Client: How does a nanobody cover a surface where acidic side chains sit beside lysines and hydrophobic patches? That is the problem at this site on a DUF2442 domain-containing protein from Bacillota.

The target is: MTLFQKVNLIKQVKSVTPLDDYELLLEFNTGEKRIFDVKPLLDKPVFQPLRNKELFKKVHIVFDYTIAWNDDIDMCPDNLYLQSVPVNC

The starting nanobody is: QVQLVESGGGLVRPGGSLRLSCAASGSDISTSLLGWYRQAPGKQRELVARIWLDGRTKYADSVKGRFTISRDNAKNAVYLQMNSLKPEDTAVYYCNALRTSGPVRQYWGQGTQVTVSS

A model of the two together, with the target as the first chain:
């Protein structure tokens, strides 16, 4: 595994922008911008409170590497990367 | 700085077709993600369709096979062809541009009403 491959295995979220219809625009430490769709997660009990748009809009960076909406609701950066779609080609 | 203006909405019977247009001015949208959202009375605004710079598309499940998004970068425009319209498609339709080069910026049109009724 080259150094460049090793760096790409460690995904850190550097910015997050909430979009309409429960999507997130994410920027990763690699410079990649990706769209993550939260809607499939809203049926899970831990994420159900995010159906409230006021709470959904409070998403922010925590620990300099991932996102949270509050103390109880956060996500793993690997899932955010693996299940998001690139913005650009 | 970007202005988006929708047109092509109106009243149509179930099974009918409409073509929405969105013209952009003030900046080139050829490098933006473009989309259509809709908002029915009492509901949250939902994504209907998105088109990427490279032509990839995403559709809401409720419109797949009936609606087609397209872009014309030379005309600085995005379109939504709506076929086989149903009463549940009744909503205000909004054009959206998402610029991701540099700081993220979103631009919205004023909306155009689509009403599908007998």
């Amino acid at each position: 595994m080259t150094l460049f491959q090793k760096v790409n295995l460690i995904k850190q979220v550097k910015s997050v922008t909430p979009l309409d219809d429960y999507e997130l625009l994410l920027e990763f430490n690699t410079g990649e911008k990706r769209i993550f769709d939260v809607k499939p997660l809203l049926d899970k009990p831990v994420f159900q409170p995010l159906r409230n748009k006021e709470l959904f809009k409070k998403v922010h960076i925590v620990f300099d590497y991932t996102i949270a909406w509050n103390d109880d609701i956060d996500m793993c950066p690997d899932n955010l990367y693996l299940q998001s779609v690139p913005v650009n080609c | 700085q970007v202005q988006l203006v929708e047109s092509g909405g109106g009243l149509v019977r179930p099974g009918g077709s409409l073509r929405l247009s969105c013209a952009a001015s003030g900046s080139d949208i050829s490098t933006s993600l473009l989309g259509w959202y809709r908002q029915a009375p009492g509901k949250q605004r939902e994504l209907v369709a998105r088109i990427w710079l490279d032509g990839r598309t995403k559709y809401a499940d409720s419109v797949k096979g009936r609606f087609t998004i397209s872009r014309d970068n030379a005309k600085n425009a995005v379109y939504l062809q709506m076929n086989s319209l149903k009463p549940e498609d009744t909503a205000v339709y909004y054009c959206n541009a998402l610029r991701t080069s540099g700081p993220v910026r979103q631009y919205w049109g004023q909306g155009t009403q689509v009403t599908v009724s007998s």

Consultant: Burying a charge costs hydration, so it usually needs a polar partner, while hydrophobic patches need a fitting shape. All structures and outcomes here are computational predictions, with no binding measurements behind them. Numbering runs sequentially along each chain, without an antibody scheme.

Client: What does Q106F do in the first round?

Consultant: It is predicted to be harmful. In the binder's CDR3, glutamine only grazes target L19, whereas phenylalanine packs against T17 and L19. However, binder R50 loses its contact with target I35, and binder W108 with target D20. The ring may gain its place at the expense of the fit elsewhere, and we keep the starting design.

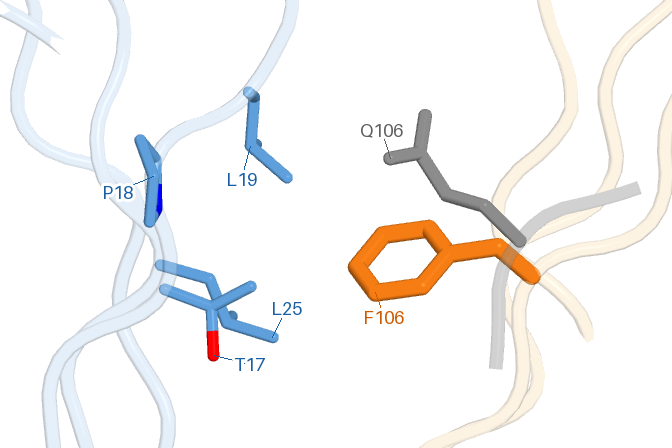
Q106F near target T17, P18, L19 and L25, with the old side chain gray, the new one orange and target residues blue. Here and below, any dashes link polar atoms that lie close in one sampled model; the text counts only contacts that most of the models share.

Client: What about R99D/V104P, both in CDR3?

Consultant: This variant is expected to be a stronger binder and becomes the best design so far. Position 99 has no lasting target contact as either residue, and proline rests on target L25 as valine does. The contacts leave the gain unexplained. Proline could stiffen the loop, or the charge reversal could matter, but neither mutation can be credited alone.

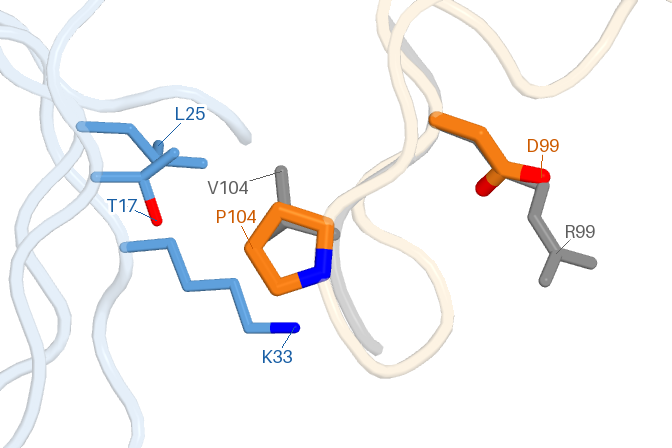
R99D/V104P with target T17, L25 and K33.

Client: And adding W52Y in CDR2?

Consultant: That is predicted to be helpful, so it joins the best design so far. Tryptophan lies against target V85 and V87 and hydrogen-bonds to the P86 backbone; tyrosine keeps only the V87 contact. An aromatic face still covers a hydrophobic part of the target's tail, but the contacts do not show why the smaller ring does better here.

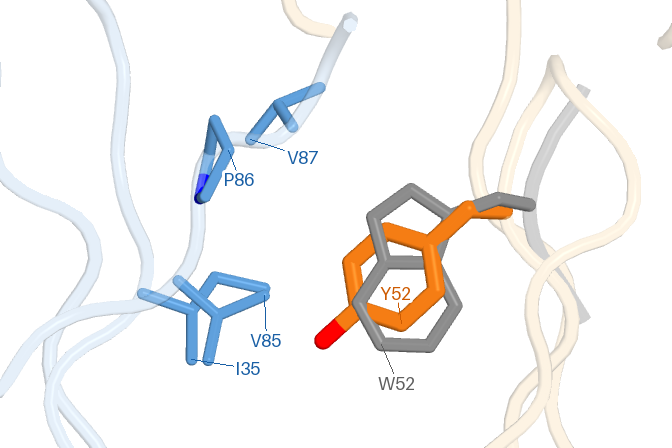
W52Y beside target I35, V85, P86 and V87.

Client: How does L33I in CDR1 compare?

Consultant: It is predicted to be harmless, with no real gain. Leucine and isoleucine both lean on target V87, suggesting that either hydrophobic shape serves. The binder keeps L33.

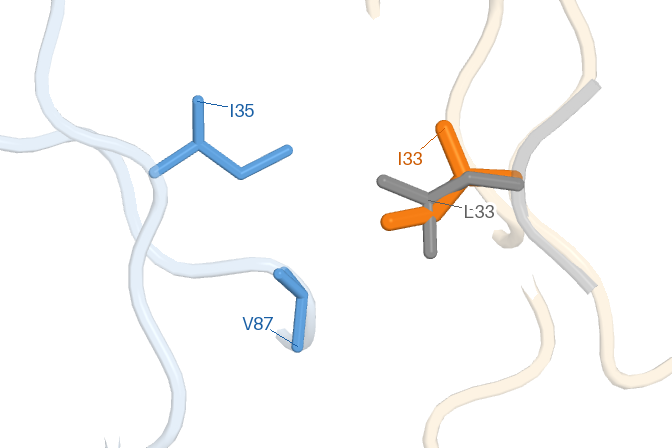
L33I with target I35 and V87.

Client: What happens with R50M/L53W in CDR2?

Consultant: We expect a much weaker binder, and neither mutation is kept. Binder R50 forms a salt bridge with target E23 and lies along I35, while binder L53 just brushes target V87 and N88. The variant cannot be placed reliably on the target, so its contacts are unknown. Methionine cannot supply the salt bridge, a plausible cause, though the bulky tryptophan may contribute.

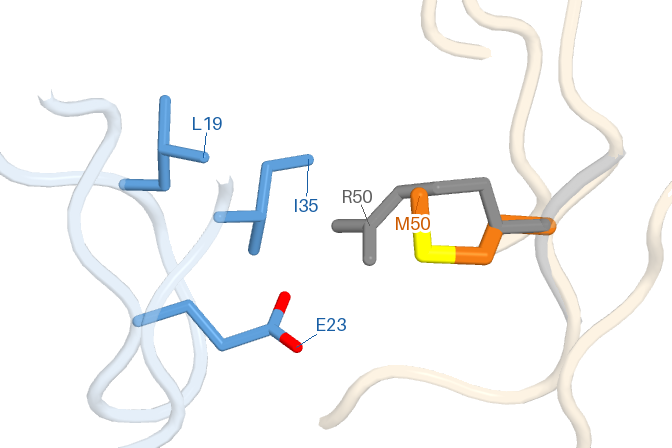
R50M overlaid on the earlier design's pose, with target L19, E23 and I35.

Client: Staying in CDR2, what about Y52V/K58N?

Consultant: The pair is predicted to be very harmful and is dropped. Valine gives up tyrosine's packing on target V87 and hardly reaches P86. Lysine pairs with target E23 and D37, despite the like charge of K39 nearby, whereas asparagine finds no steady partner. Binder Y37 and L47 also lose their packing on target D20 and D21. New contacts with target I35, P86 and C89 apparently cannot compensate. Losing the ring, the charge or both could be responsible.

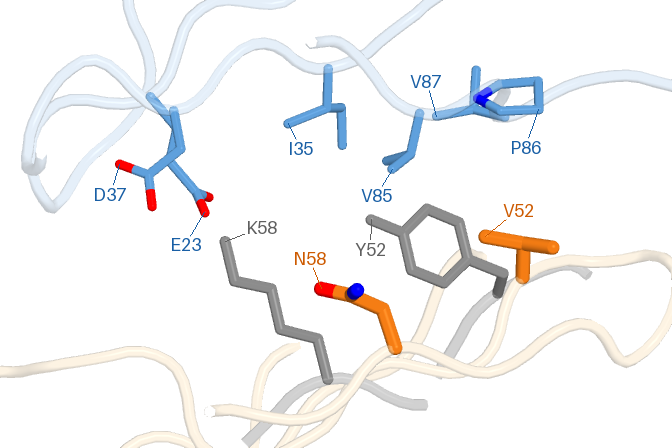
Y52V/K58N with target E23, I35, D37, V85, P86 and V87.

Client: How does G102Q/Q106F in CDR3 fare?

Consultant: It is expected to be a weaker binder, so we leave it behind. Binder G102 makes a backbone hydrogen bond to target K33; glutamine there loses it and merely skims target E27. Binder F106 again turns a faint contact into packing on target T17 and L19. Since Q106F is unfavorable alone in the starting design, the decline cannot be pinned on the lost hydrogen bond.

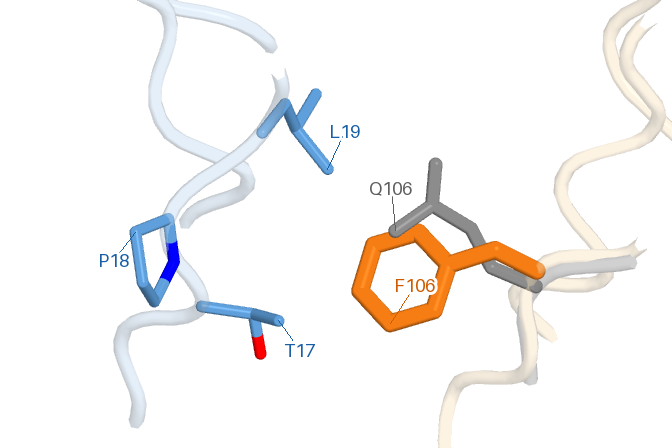
Q106F with target T17, P18 and L19.

Client: What does S101W do in the same loop?

Consultant: The prediction is that it is harmless, though no better. Serine and tryptophan alike only graze target K33, so the large ring seems to find little to cover. A hydrogen bond from binder R56 to the target's V87 backbone disappears without evident cost. S101 stays.

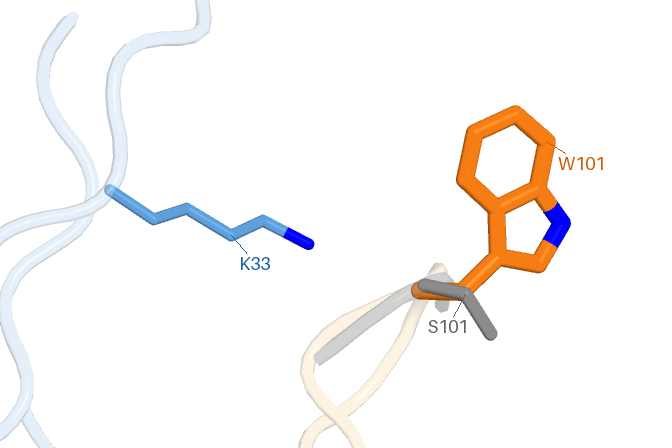
S101W next to target K33.

Client: And S32F/P103R, in CDR1 and CDR3?

Consultant: Expect neither a stronger nor a weaker binder. Neither position holds a steady target contact before or after, which probably explains why such different side chains are tolerated. The best design so far is unchanged.

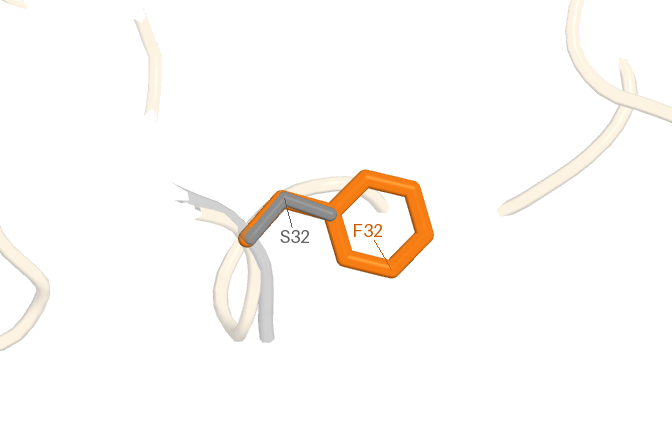
S32F, with no target residue close enough to be drawn.

Client: What comes of D54G in CDR2?

Consultant: This mutation is predicted to be helpful and is carried forward. Aspartate scarcely meets target C89, whereas glycine makes backbone-to-backbone hydrogen bonds with N88 and C89. Binder L53 now bonds to the target's V87 backbone and packs against that residue, and binder L33 reaches target I35. Binder R56 gives up hydrogen bonds to the backbone of target P86 and V87.

Glycine can adopt backbone angles that other residues resist, which may let CDR2 lie along the target's tail. Removing a negative charge near the target's C-terminus could also help.

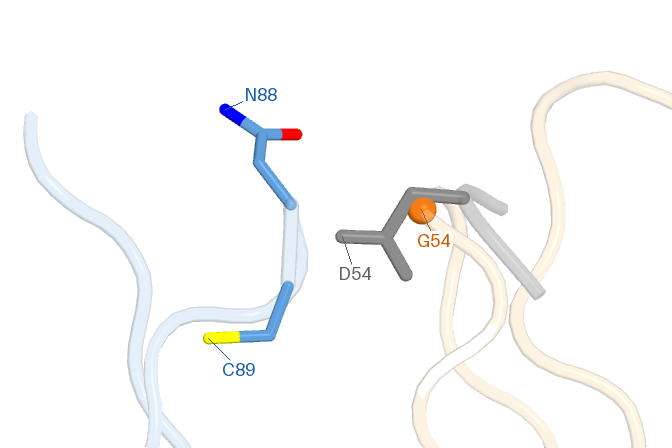
D54G beside target N88 and C89.

Client: What about R50Y/G55I on that background?

Consultant: A far weaker binder is expected, and both mutations are discarded. Beforehand, binder R50 pairs with target E23 and packs against I35, and binder G55 shares a backbone hydrogen bond with target C89. Afterwards, no dependable placement emerges. Tyrosine lacks the positive charge, and isoleucine might strain the turn, but their effects cannot be separated.

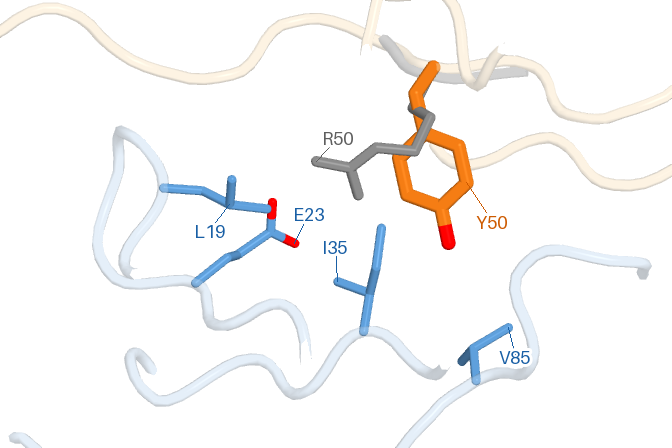
R50Y overlaid on the earlier design's pose, with target L19, E23, I35 and V85.

Client: How does Y52I/Q106D turn out?

Consultant: Together they are predicted to be severely harmful, so neither stays. Tyrosine now covers target V85 and V87, while isoleucine touches I35 and V87. Aspartate loses glutamine's light contact with target P18 and L19. Binder L33 parts from target I35 and V87, and binder Q44 loses its hydrogen bond to target Y22, although new contacts form with target D20 and the V87 backbone. The lost ring may unsettle the packing, or the added acid may suit this acidic site poorly.

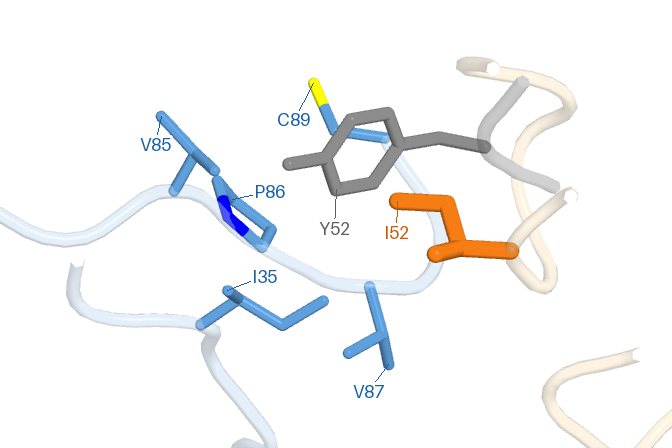
Y52I with target I35, V85, P86, V87 and C89.

Client: What does R56I change in CDR2?

Consultant: It is predicted to be harmless, without earning a place. Isoleucine retains arginine's packing and backbone hydrogen bond with target C89, but not its contact with V85. Binder Y52 gains target C89, while binder L33 loses target I35 and binder G54 its bond to target N88. The backbone at 56 seems to matter more than the charge.

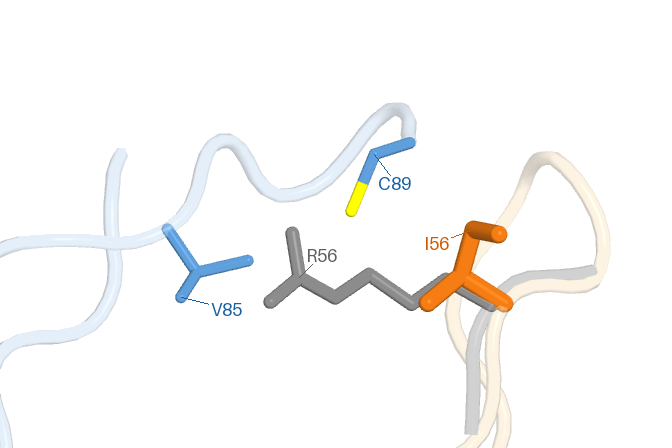
R56I beside target V85 and C89.

Client: And going back with Y52W?

Consultant: That should give about as strong a binder, by prediction, so tyrosine stays. Tryptophan keeps tyrosine's contacts with target V85 and V87, adds I35 and C89, and hydrogen-bonds to the P86 backbone. Once again, extra contacts bring no advantage. Tyrosine's earlier edge appears to depend on context, since either ring serves with binder G54 present.

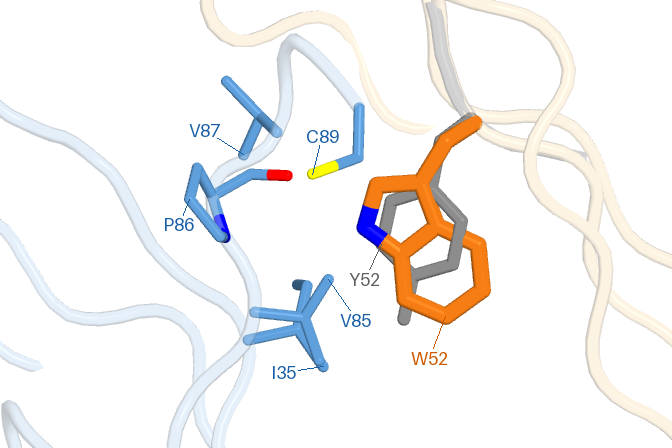
Y52W with target I35, V85, P86, V87 and C89.

Client: What about R50S by itself?

Consultant: It is predicted to be very harmful, and arginine is retained. Serine replaces neither the salt bridge with target E23 nor the packing against I35. Binder L33 also loses target V87, and binder Q44 its hydrogen bond to target Y22. This round isolates position 50, suggesting that arginine anchors the interface with a charged tip and a long hydrocarbon stem. That fits the large declines in the variants carrying methionine or tyrosine there.

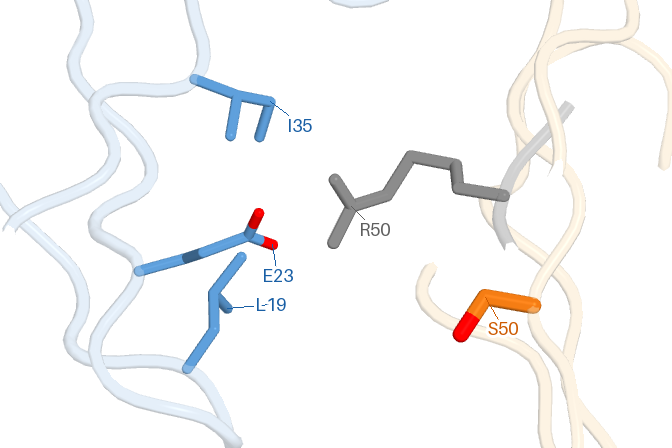
R50S with target L19, E23 and I35.

Client: How does L53P/R56S in CDR2 do?

Consultant: The pair is predicted to be harmless but no improvement, and is not adopted. Proline, which has no backbone NH, loses leucine's hydrogen bond and packing with target V87 but still touches N88. Serine loses arginine's contact with target V85 yet keeps the packing and backbone bond with C89, which binder Y52 now also reaches. The remaining hold on the tail seems sufficient.

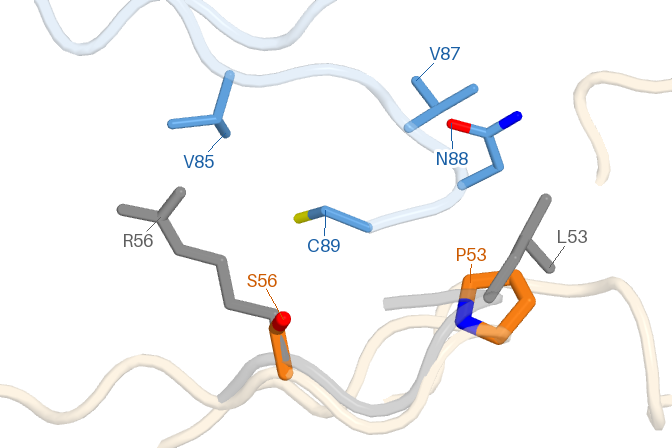
L53P/R56S with target V85, V87, N88 and C89.

Client: Which design is best overall?

Consultant: The one carrying W52Y/D54G/R99D/V104P. It is expected to be a much stronger binder than the start, and its interface is modelled with confidence.

Its sequence is: QVQLVESGGGLVRPGGSLRLSCAASGSDISTSLLGWYRQAPGKQRELVARIYLGGRTKYADSVKGRFTISRDNAKNAVYLQMNSLKPEDTAVYYCNALDTSGPPRQYWGQGTQVTVSS

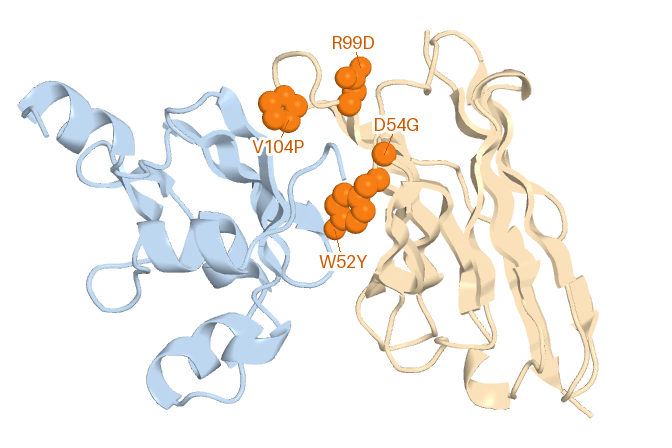
The final complex, with the target pale blue, the binder pale orange and side chains that differ from the start as orange spheres.

Client: So what does this target want from a binder?

Consultant: Most clearly, the predictions favor arginine at binder position 50, pairing with target E23 and lying against I35. Along the target's tail, they favor glycine at 54 for backbone pairing and an aromatic ring at 52 over V85 and V87, although smaller residues at 52 appear only alongside other mutations. Leucine or isoleucine suits binder position 33.

Binder K58, facing target E23 and D37, and the glycines at 55 and 102 look worth keeping, but none is changed alone. The same caution applies to crediting either half of R99D/V104P. Binder Y37, Q44, R45, L47 and W108 meet the target's D20 to Y22 loop, and L98, T100 and P104 cover target L25; of these, only 104 is varied.

Binder positions 32, 56, 101 and 103 tolerate the substitutions tried. The predictions argue against removing the arginine at 50, placing phenylalanine at 106, or assuming that a larger side chain with more contacts makes a better design.